Scientist: The starting design is a nanobody against the sulfur relay protein TusB/DsrH from Coprothermobacter.

The target sequence is: MSLIMVKFSPNGKMLNSLLFDAAMDGDDLLLIQDGVLYAVAKPELVDELKERGVNVYACKDDLIARGYDPSTVNANVVDYEGIVDLIEKNPKIIS

The binder sequence is: EVQLVESGGGLVQPGGSLRLSCTTSTSVSSIDAIGWYRQAPGKQRELVASIQRSGKTYYADSMKGRFTISRDNARNTVFLEMNNLTTEDTAVYYCNAILEESYLDLAEYWGQGTQVTVSS

How does it sit?

Colleague: Every structure and outcome here is computed, with no measured binding behind it. Numbering runs sequentially along each chain, without an antibody scheme. The binder's CDR3 lies across target Met14 to Asp21 and the helix bearing Leu37, Tyr38 and Ala41. Binder Asp32 and Glu100 form salt bridges with target Lys42, while CDR2 and the framework reach target Val40, Pro43 and the stretch around Tyr68.

Scientist: What's the likely effect of changing binder aspartate 105 to serine?

Colleague: No real change in predicted binding. Asp105 touches target Met14 and hydrogen-bonds to the backbone of Asn16 and Ser17. Serine trades all that for contact with Lys13, so those bonds seem dispensable here. The starting design remains the current lead.

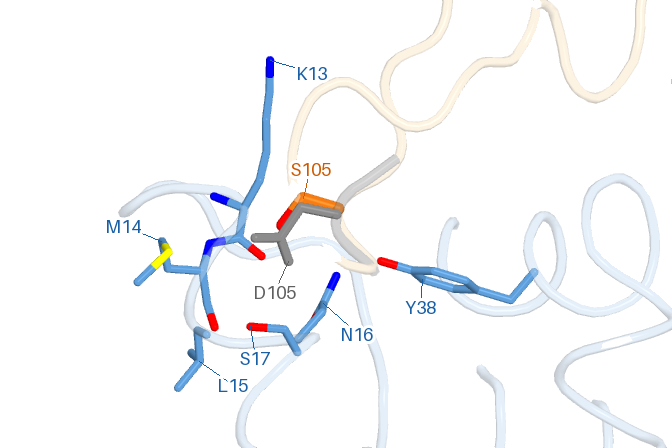
Binder aspartate 105 to serine beside target Lys13, Met14, Asn16 and Ser17, with the old side chain gray, the new one orange and target residues blue. Each close-up shows one of several predicted models, with close polar atoms joined by dashes; the text follows the consensus of the predictions, so the two can differ.

Scientist: Would isoleucine 98 to tyrosine tighten or loosen the grip?

Colleague: Loosen it greatly, the predictions say. Binder Ile98 nestles against target Leu37 and Ala41, and with tyrosine no reliable binding pose emerges. The ring is probably too bulky to sit so close to that helix.

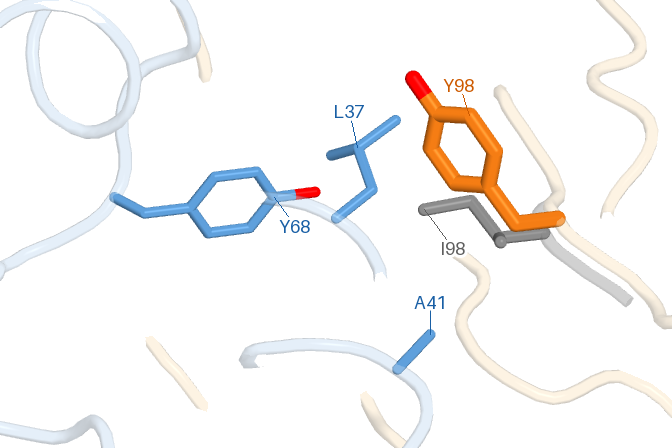
Isoleucine 98 to tyrosine, near target Leu37, Ala41 and Tyr68.

Scientist: Should I expect alanine 33 to phenylalanine, glutamate 100 to methionine, aspartate 105 to serine and leucine 106 to isoleucine to leave binding intact, or change it?

Colleague: Expect a change, much for the worse. The binder has no dependable placement. Methionine cannot keep the salt bridge to target Lys42, and the edits at 33 and 106 alter residues touching target Ala41 and Tyr38. Serine 105 is tolerated alone, but the blame can't be assigned further.

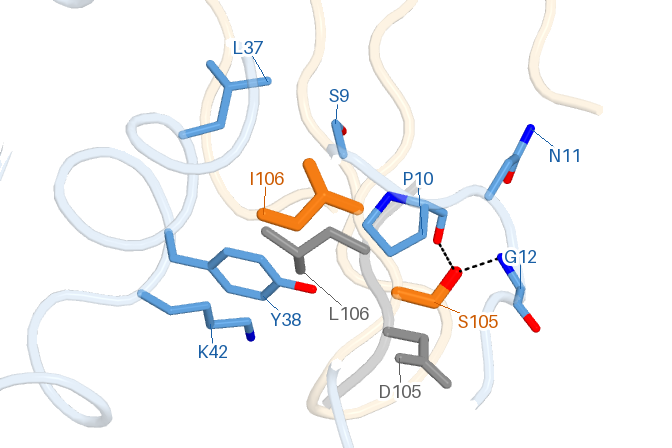
Leucine 106 to isoleucine and aspartate 105 to serine, with target Leu37, Tyr38 and Lys42.

Scientist: What's the likely effect of alanine 33 to methionine?

Colleague: A predicted gain in binding. Binder Ala33 reaches only target Ala41, whereas methionine also covers Val40 and Tyr68. Its flexible, nonpolar chain appears to fill spare room there. Binder Ser50 gains a hydrogen bond to Tyr68, though binder Tyr37 loses its bond to the target Arg66 backbone. This design becomes the current lead.

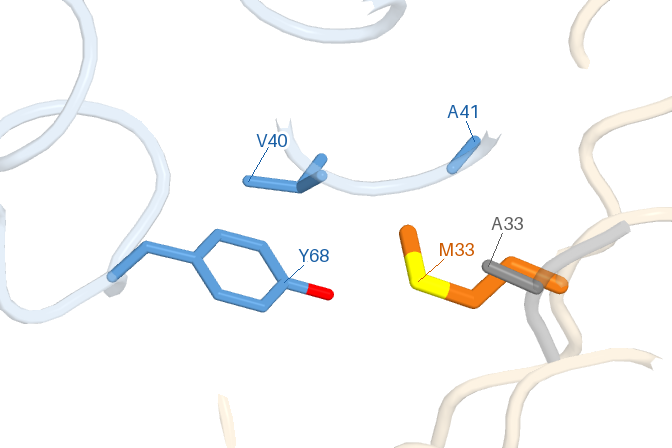
Alanine 33 to methionine, with target Val40, Ala41 and Tyr68.

Scientist: Would tyrosine 58 to phenylalanine tighten or loosen the grip?

Colleague: Neither, by prediction. Binder Tyr58 rests on target Tyr68 and Asp69 and hydrogen-bonds to the Asp69 backbone. Phenylalanine loses that bond but lies against Tyr68 and Thr72, and binder Lys56 bonds to the Thr72 backbone. The ring seems to matter more than the hydroxyl. The current lead keeps tyrosine.

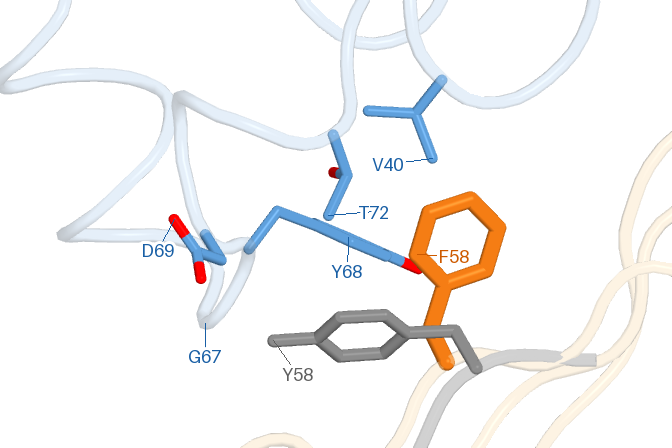
Tyrosine 58 to phenylalanine, with target Tyr68, Asp69 and Thr72.

Scientist: Should I expect binding to stay intact with tyrosine 58 to asparagine, tyrosine 103 to methionine, leucine 104 to isoleucine and alanine 107 to arginine?

Colleague: No, it is predicted to be far worse, with no trustworthy pose. The design removes the ring at 58 and binder Tyr103's hydrogen bond to target Asp21. It also reshapes the side chain lying among target Ser17, Phe20 and Leu45, and adds a large charged residue where alanine has no steady contact. Any of these could contribute.

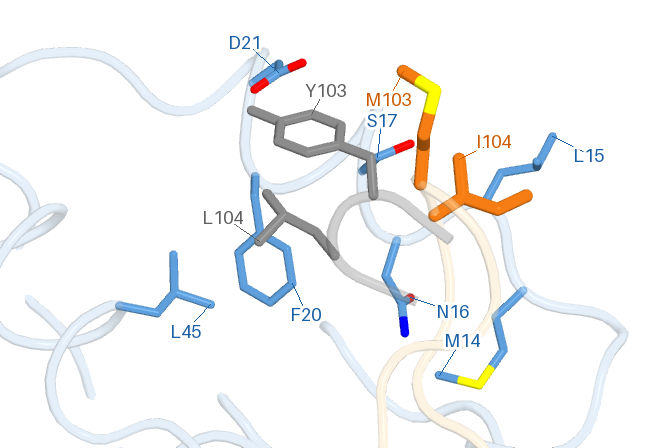
Leucine 104 to isoleucine and tyrosine 103 to methionine, laid onto the earlier design's pose near target Ser17, Phe20, Asp21 and Leu45.

Scientist: What's the likely effect of serine 50 to arginine?

Colleague: A large predicted loss. Binder Ser50 hydrogen-bonds to target Tyr68, while arginine merely leans on it. Binder Gln52 also loses touch with target Pro43, suggesting that the long side chain disturbs a snug fit.

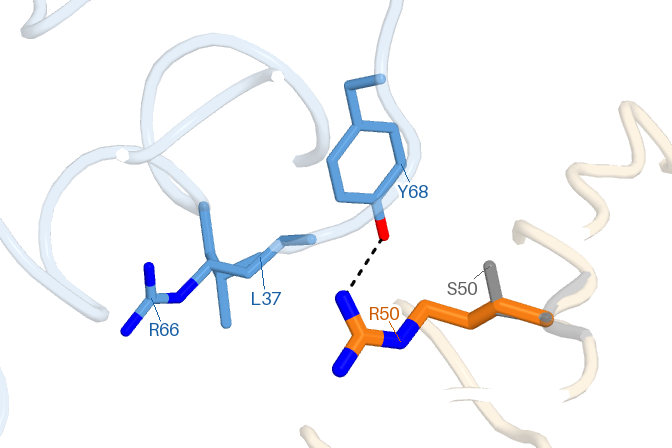
Serine 50 to arginine, with the old binder laid onto the new pose near target Leu37, Arg66 and Tyr68.

Scientist: Would isoleucine 98 to valine tighten or loosen the grip?

Colleague: It is predicted to tighten it. In the current lead, binder Ile98 touches target Leu37. Valine touches Ala41 instead, and binder Glu108 gains a salt bridge with target Arg66. Given the tyrosine result, I infer that a compact nonpolar residue lets the surfaces settle together. This becomes the current lead.

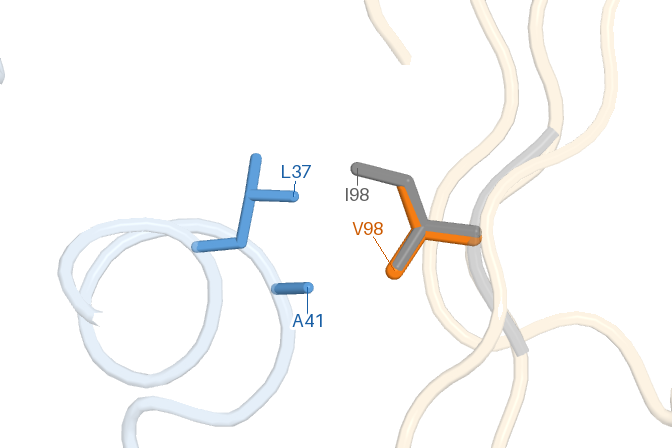
Isoleucine 98 to valine, with target Leu37 and Ala41.

Scientist: Should I expect leucine 104 to asparagine to leave binding intact, or change it?

Colleague: Change it, much for the worse in the predictions. Like leucine, asparagine sits against target Ser17, Phe20 and Leu45 and keeps the backbone hydrogen bond to Tyr38, so the local contacts don't explain it. Elsewhere, binder Asp32 and Glu108 lose their salt bridges with target Lys42 and Arg66.

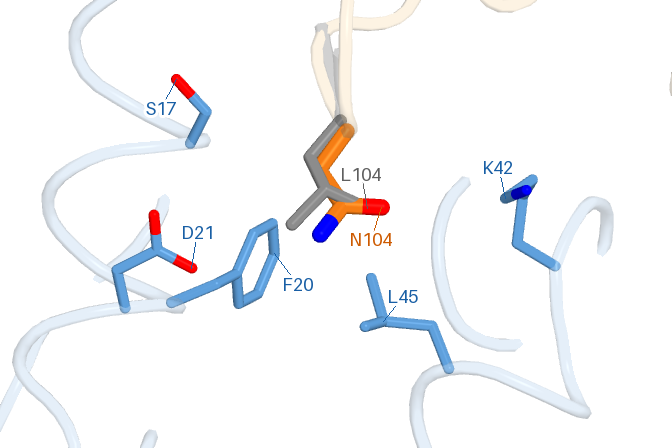
Leucine 104 to asparagine, with target Ser17, Phe20, Lys42 and Leu45.

Scientist: What's the likely effect of serine 50 to arginine now that valine 98 is in place?

Colleague: A predicted loss, though a less severe one. Arginine contacts target Val40 and Tyr68 but again gives up serine's hydrogen bond. Binder Tyr37 picks up a bond to Tyr68, yet binder Gln52 leaves target Pro43, and binder Tyr58 loses its Tyr68 contact and its bond to Asp69. Crowding again seems plausible.

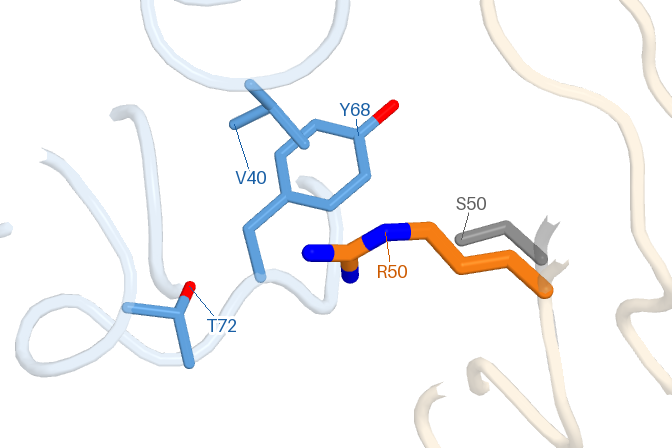
Serine 50 to arginine, with target Val40, Tyr68 and Thr72.

Scientist: Would tyrosine 58 to histidine, valine 98 to glycine, leucine 106 to isoleucine and alanine 107 to valine tighten or loosen the grip?

Colleague: Loosen it sharply, by prediction, leaving no convincing pose. Glycine removes the side chain touching target Ala41 and may make CDR3 floppier. The binder's contacts with target Tyr68 through position 58 and Tyr38 through 106 are also at stake, so no single edit can be blamed.

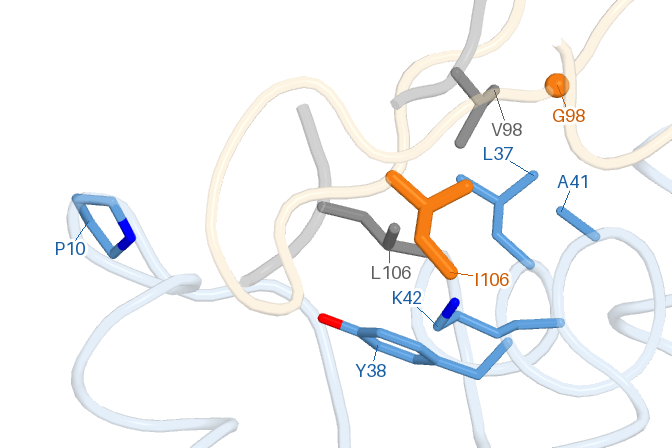
Leucine 106 to isoleucine and valine 98 to glycine, with target Leu37, Tyr38, Ala41 and Lys42.

Scientist: Should I expect serine 50 to tryptophan, glutamine 52 to leucine, tyrosine 58 to leucine and leucine 104 to glycine to leave binding intact?

Colleague: Expect it to be much worse, with the binder's position unresolved. The replaced CDR2 residues hydrogen-bond to target Tyr68 and the backbones of Val40 and Asp69. Glycine also vacates the spot by target Phe20 and Leu45. These possible causes can't be separated.

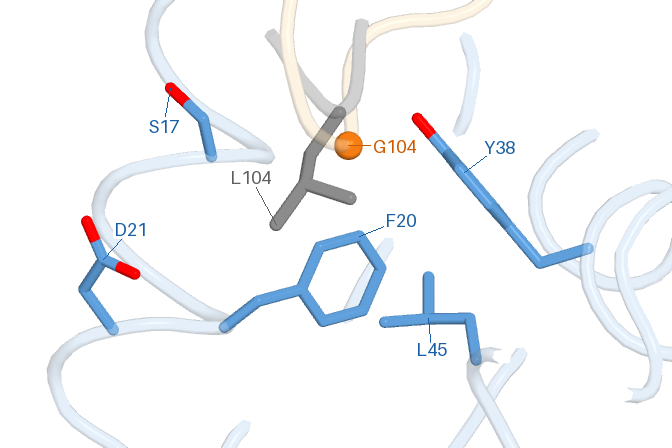
Leucine 104 to glycine, with target Ser17, Phe20, Tyr38 and Leu45.

Scientist: What's the likely effect of aspartate 32 to leucine, glutamate 101 to tryptophan, leucine 104 to asparagine and leucine 106 to isoleucine?

Colleague: A predicted gain, and this becomes the current lead. Binder Leu32 rests on target Ala41 and Lys42, giving up a salt bridge but removing a negative charge near target Glu44, which now pairs with binder Arg53. Trp101 reaches target Lys13 and Leu15, where glutamate has no lasting contact. Asn104 adds a hydrogen bond to target Lys42. Ile106 still touches target Tyr38, but its backbone now bonds to the backbone of target Met14 instead.

No edit can take sole credit. Asparagine 104 alone is predicted to be harmful, so its effect evidently depends on the accompanying edits.

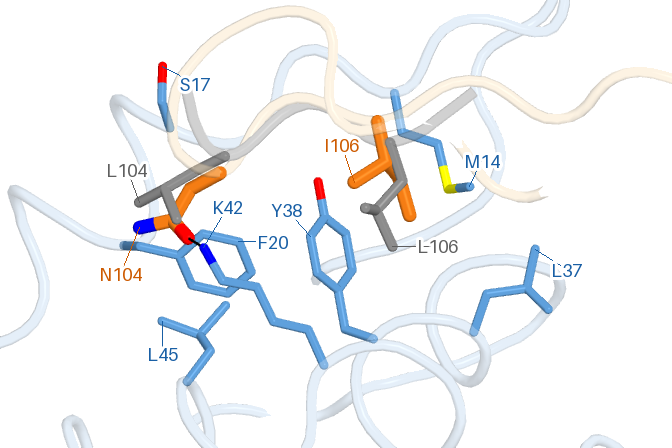
Leucine 104 to asparagine and leucine 106 to isoleucine, with target Met14, Phe20, Tyr38, Lys42 and Leu45.

Scientist: Would tyrosine 58 to alanine tighten or loosen the grip?

Colleague: It is predicted to loosen it. Binder Tyr58 now hydrogen-bonds to the backbones of target Gly67 and Asp69 and lies against Tyr68 and Thr72. Alanine retains only the Tyr68 contact, and the salt bridge to target Arg66 goes too. A methyl group seems too small to replace the ring.

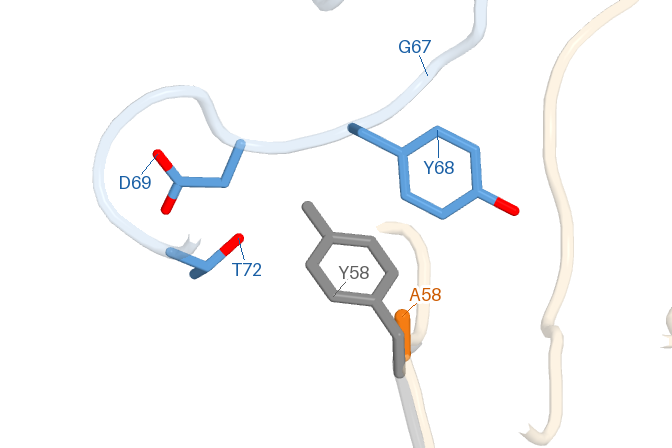
Tyrosine 58 to alanine, with target Gly67, Tyr68, Asp69 and Thr72.

Scientist: Should I expect tyrosine 58 to tryptophan to leave binding intact, or change it?

Colleague: Change it, with a large predicted loss. Tryptophan finds no stable contact with the target. Binder Ser50 loses its bond to target Tyr68, and Glu108 its salt bridge with Arg66. Since phenylalanine is tolerated in an earlier design, the site appears to suit a single ring.

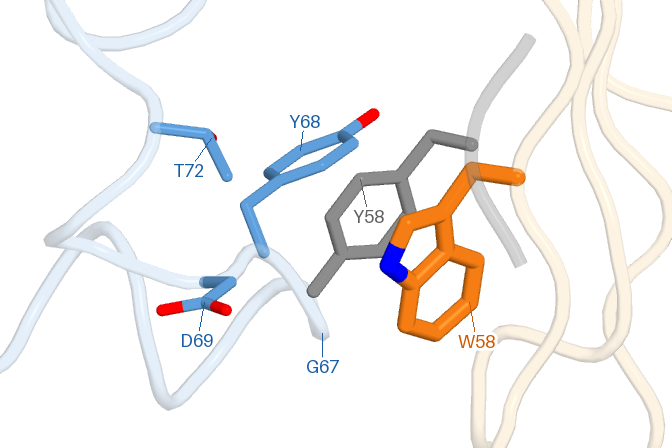
Tyrosine 58 to tryptophan, with target Gly67, Tyr68, Asp69 and Thr72.

Scientist: What's the likely effect of leucine 32 to glutamine, tyrosine 58 to phenylalanine, glutamate 100 to tryptophan and asparagine 104 to tyrosine?

Colleague: A heavy predicted loss, without a credible pose. Binder Leu32, Glu100 and Asn104 all engage target Lys42, through packing, a salt bridge and a hydrogen bond respectively. Replacing them together, partly with bulky rings, may dismantle that cluster, though no edit is isolated.

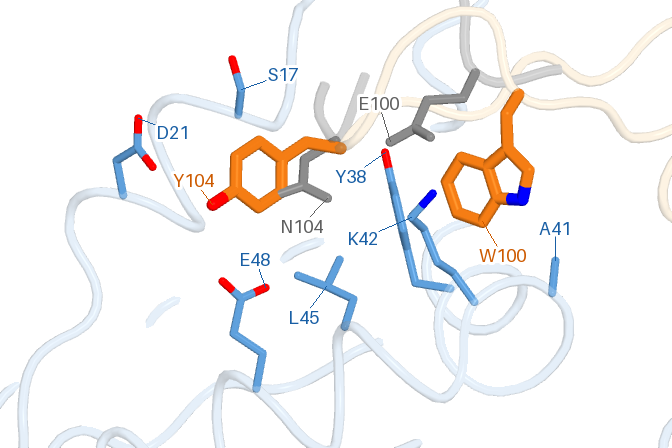
Asparagine 104 to tyrosine and glutamate 100 to tryptophan, with target Tyr38, Lys42 and Leu45.

Scientist: Would methionine 33 to aspartate, serine 50 to isoleucine, tyrosine 58 to glutamine and asparagine 104 to valine tighten or loosen the grip?

Colleague: Loosen it a great deal in the model, and the binder shifts position. Asp33 swaps methionine's nonpolar contacts for a salt bridge with target Arg66 and a hydrogen bond to Tyr68. Ile50 and Gln58 also meet Arg66, while Val104 only grazes target Phe20, Tyr38, Lys42 and Leu45. Binder Leu47 leaves target Gly67 and Tyr68. The new polar contacts apparently cannot repay the lost fit.

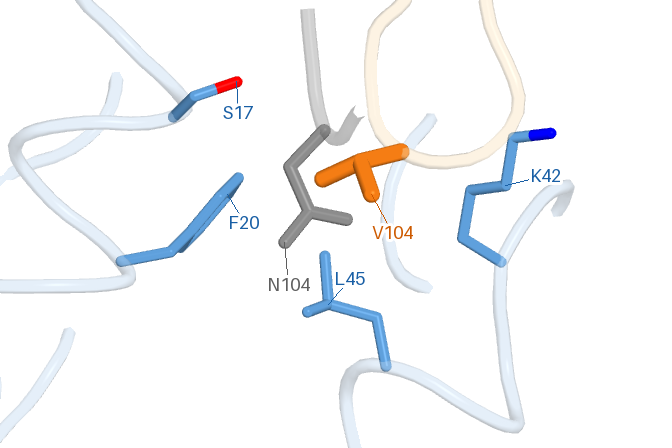
Asparagine 104 to valine, with target Ser17, Phe20, Lys42 and Leu45.

Scientist: Should I expect arginine 53 to lysine to leave binding intact, or change it?

Colleague: Expect it to stay about intact. Binder Arg53 pairs with target Glu44, whereas lysine makes no persistent contact, so that salt bridge seems to add little. The current lead keeps arginine.

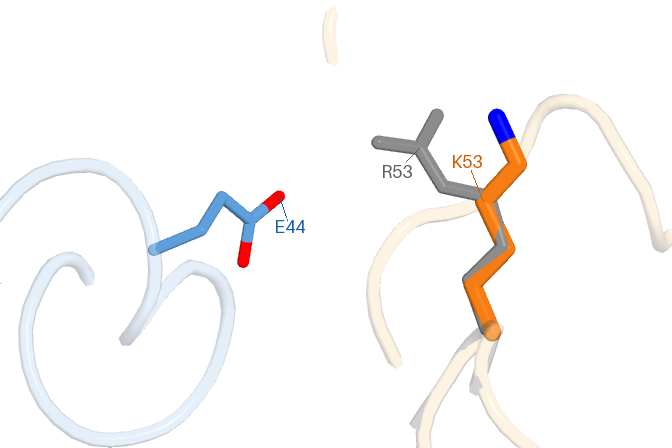
Arginine 53 to lysine, with target Glu44.

Scientist: What's the likely effect of isoleucine 106 to threonine?

Colleague: A large predicted loss, with no reliable pose. Binder Ile106 lies against target Met14 and Tyr38. Threonine is similarly branched but smaller and polar, suggesting that this spot needs nonpolar bulk.

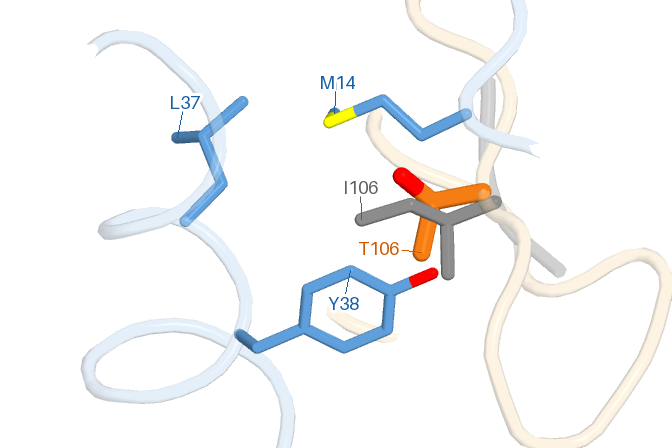
Isoleucine 106 to threonine, laid onto the earlier design's pose near target Met14, Leu37 and Tyr38.

Scientist: Which design comes out best?

Colleague: The current lead, carrying Leu32, Met33, Val98, Trp101, Asn104 and Ile106. It is predicted to bind far better than the starting design, with a confidently modelled interface.

Its sequence is: EVQLVESGGGLVQPGGSLRLSCTTSTSVSSILMIGWYRQAPGKQRELVASIQRSGKTYYADSMKGRFTISRDNARNTVFLEMNNLTTEDTAVYYCNAVLEWSYNDIAEYWGQGTQVTVSS

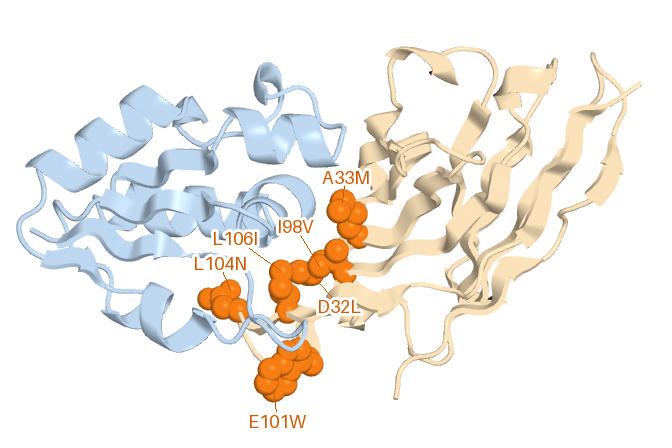
The whole final complex, with the target pale blue, the binder pale orange and side chains that differ from the start as orange spheres.

Scientist: So what does this target want from a binder?

Colleague: The predictions favor well-sized nonpolar side chains: methionine at binder 33 against target Val40, Ala41 and Tyr68, valine at 98 against Leu37 and Ala41, and leucine or isoleucine at 106 against Tyr38. Around target Tyr68, they favor a small hydrogen-bonding serine at binder 50 and tyrosine or phenylalanine at 58.

Binder Leu32, Glu100 and Asn104 surround target Lys42, and Trp101 covers target Lys13 and Leu15. Support for the new residues there comes only as a group, and Asn104 is disfavored alone. Binder 53 and 105 look more forgiving, each tolerating the replacement tried.

The predictions argue against arginine at binder 50, alanine or tryptophan at 58, tyrosine at 98 and threonine at 106. Overall, they favor a close fit of size and shape over extra bulk or an added salt bridge.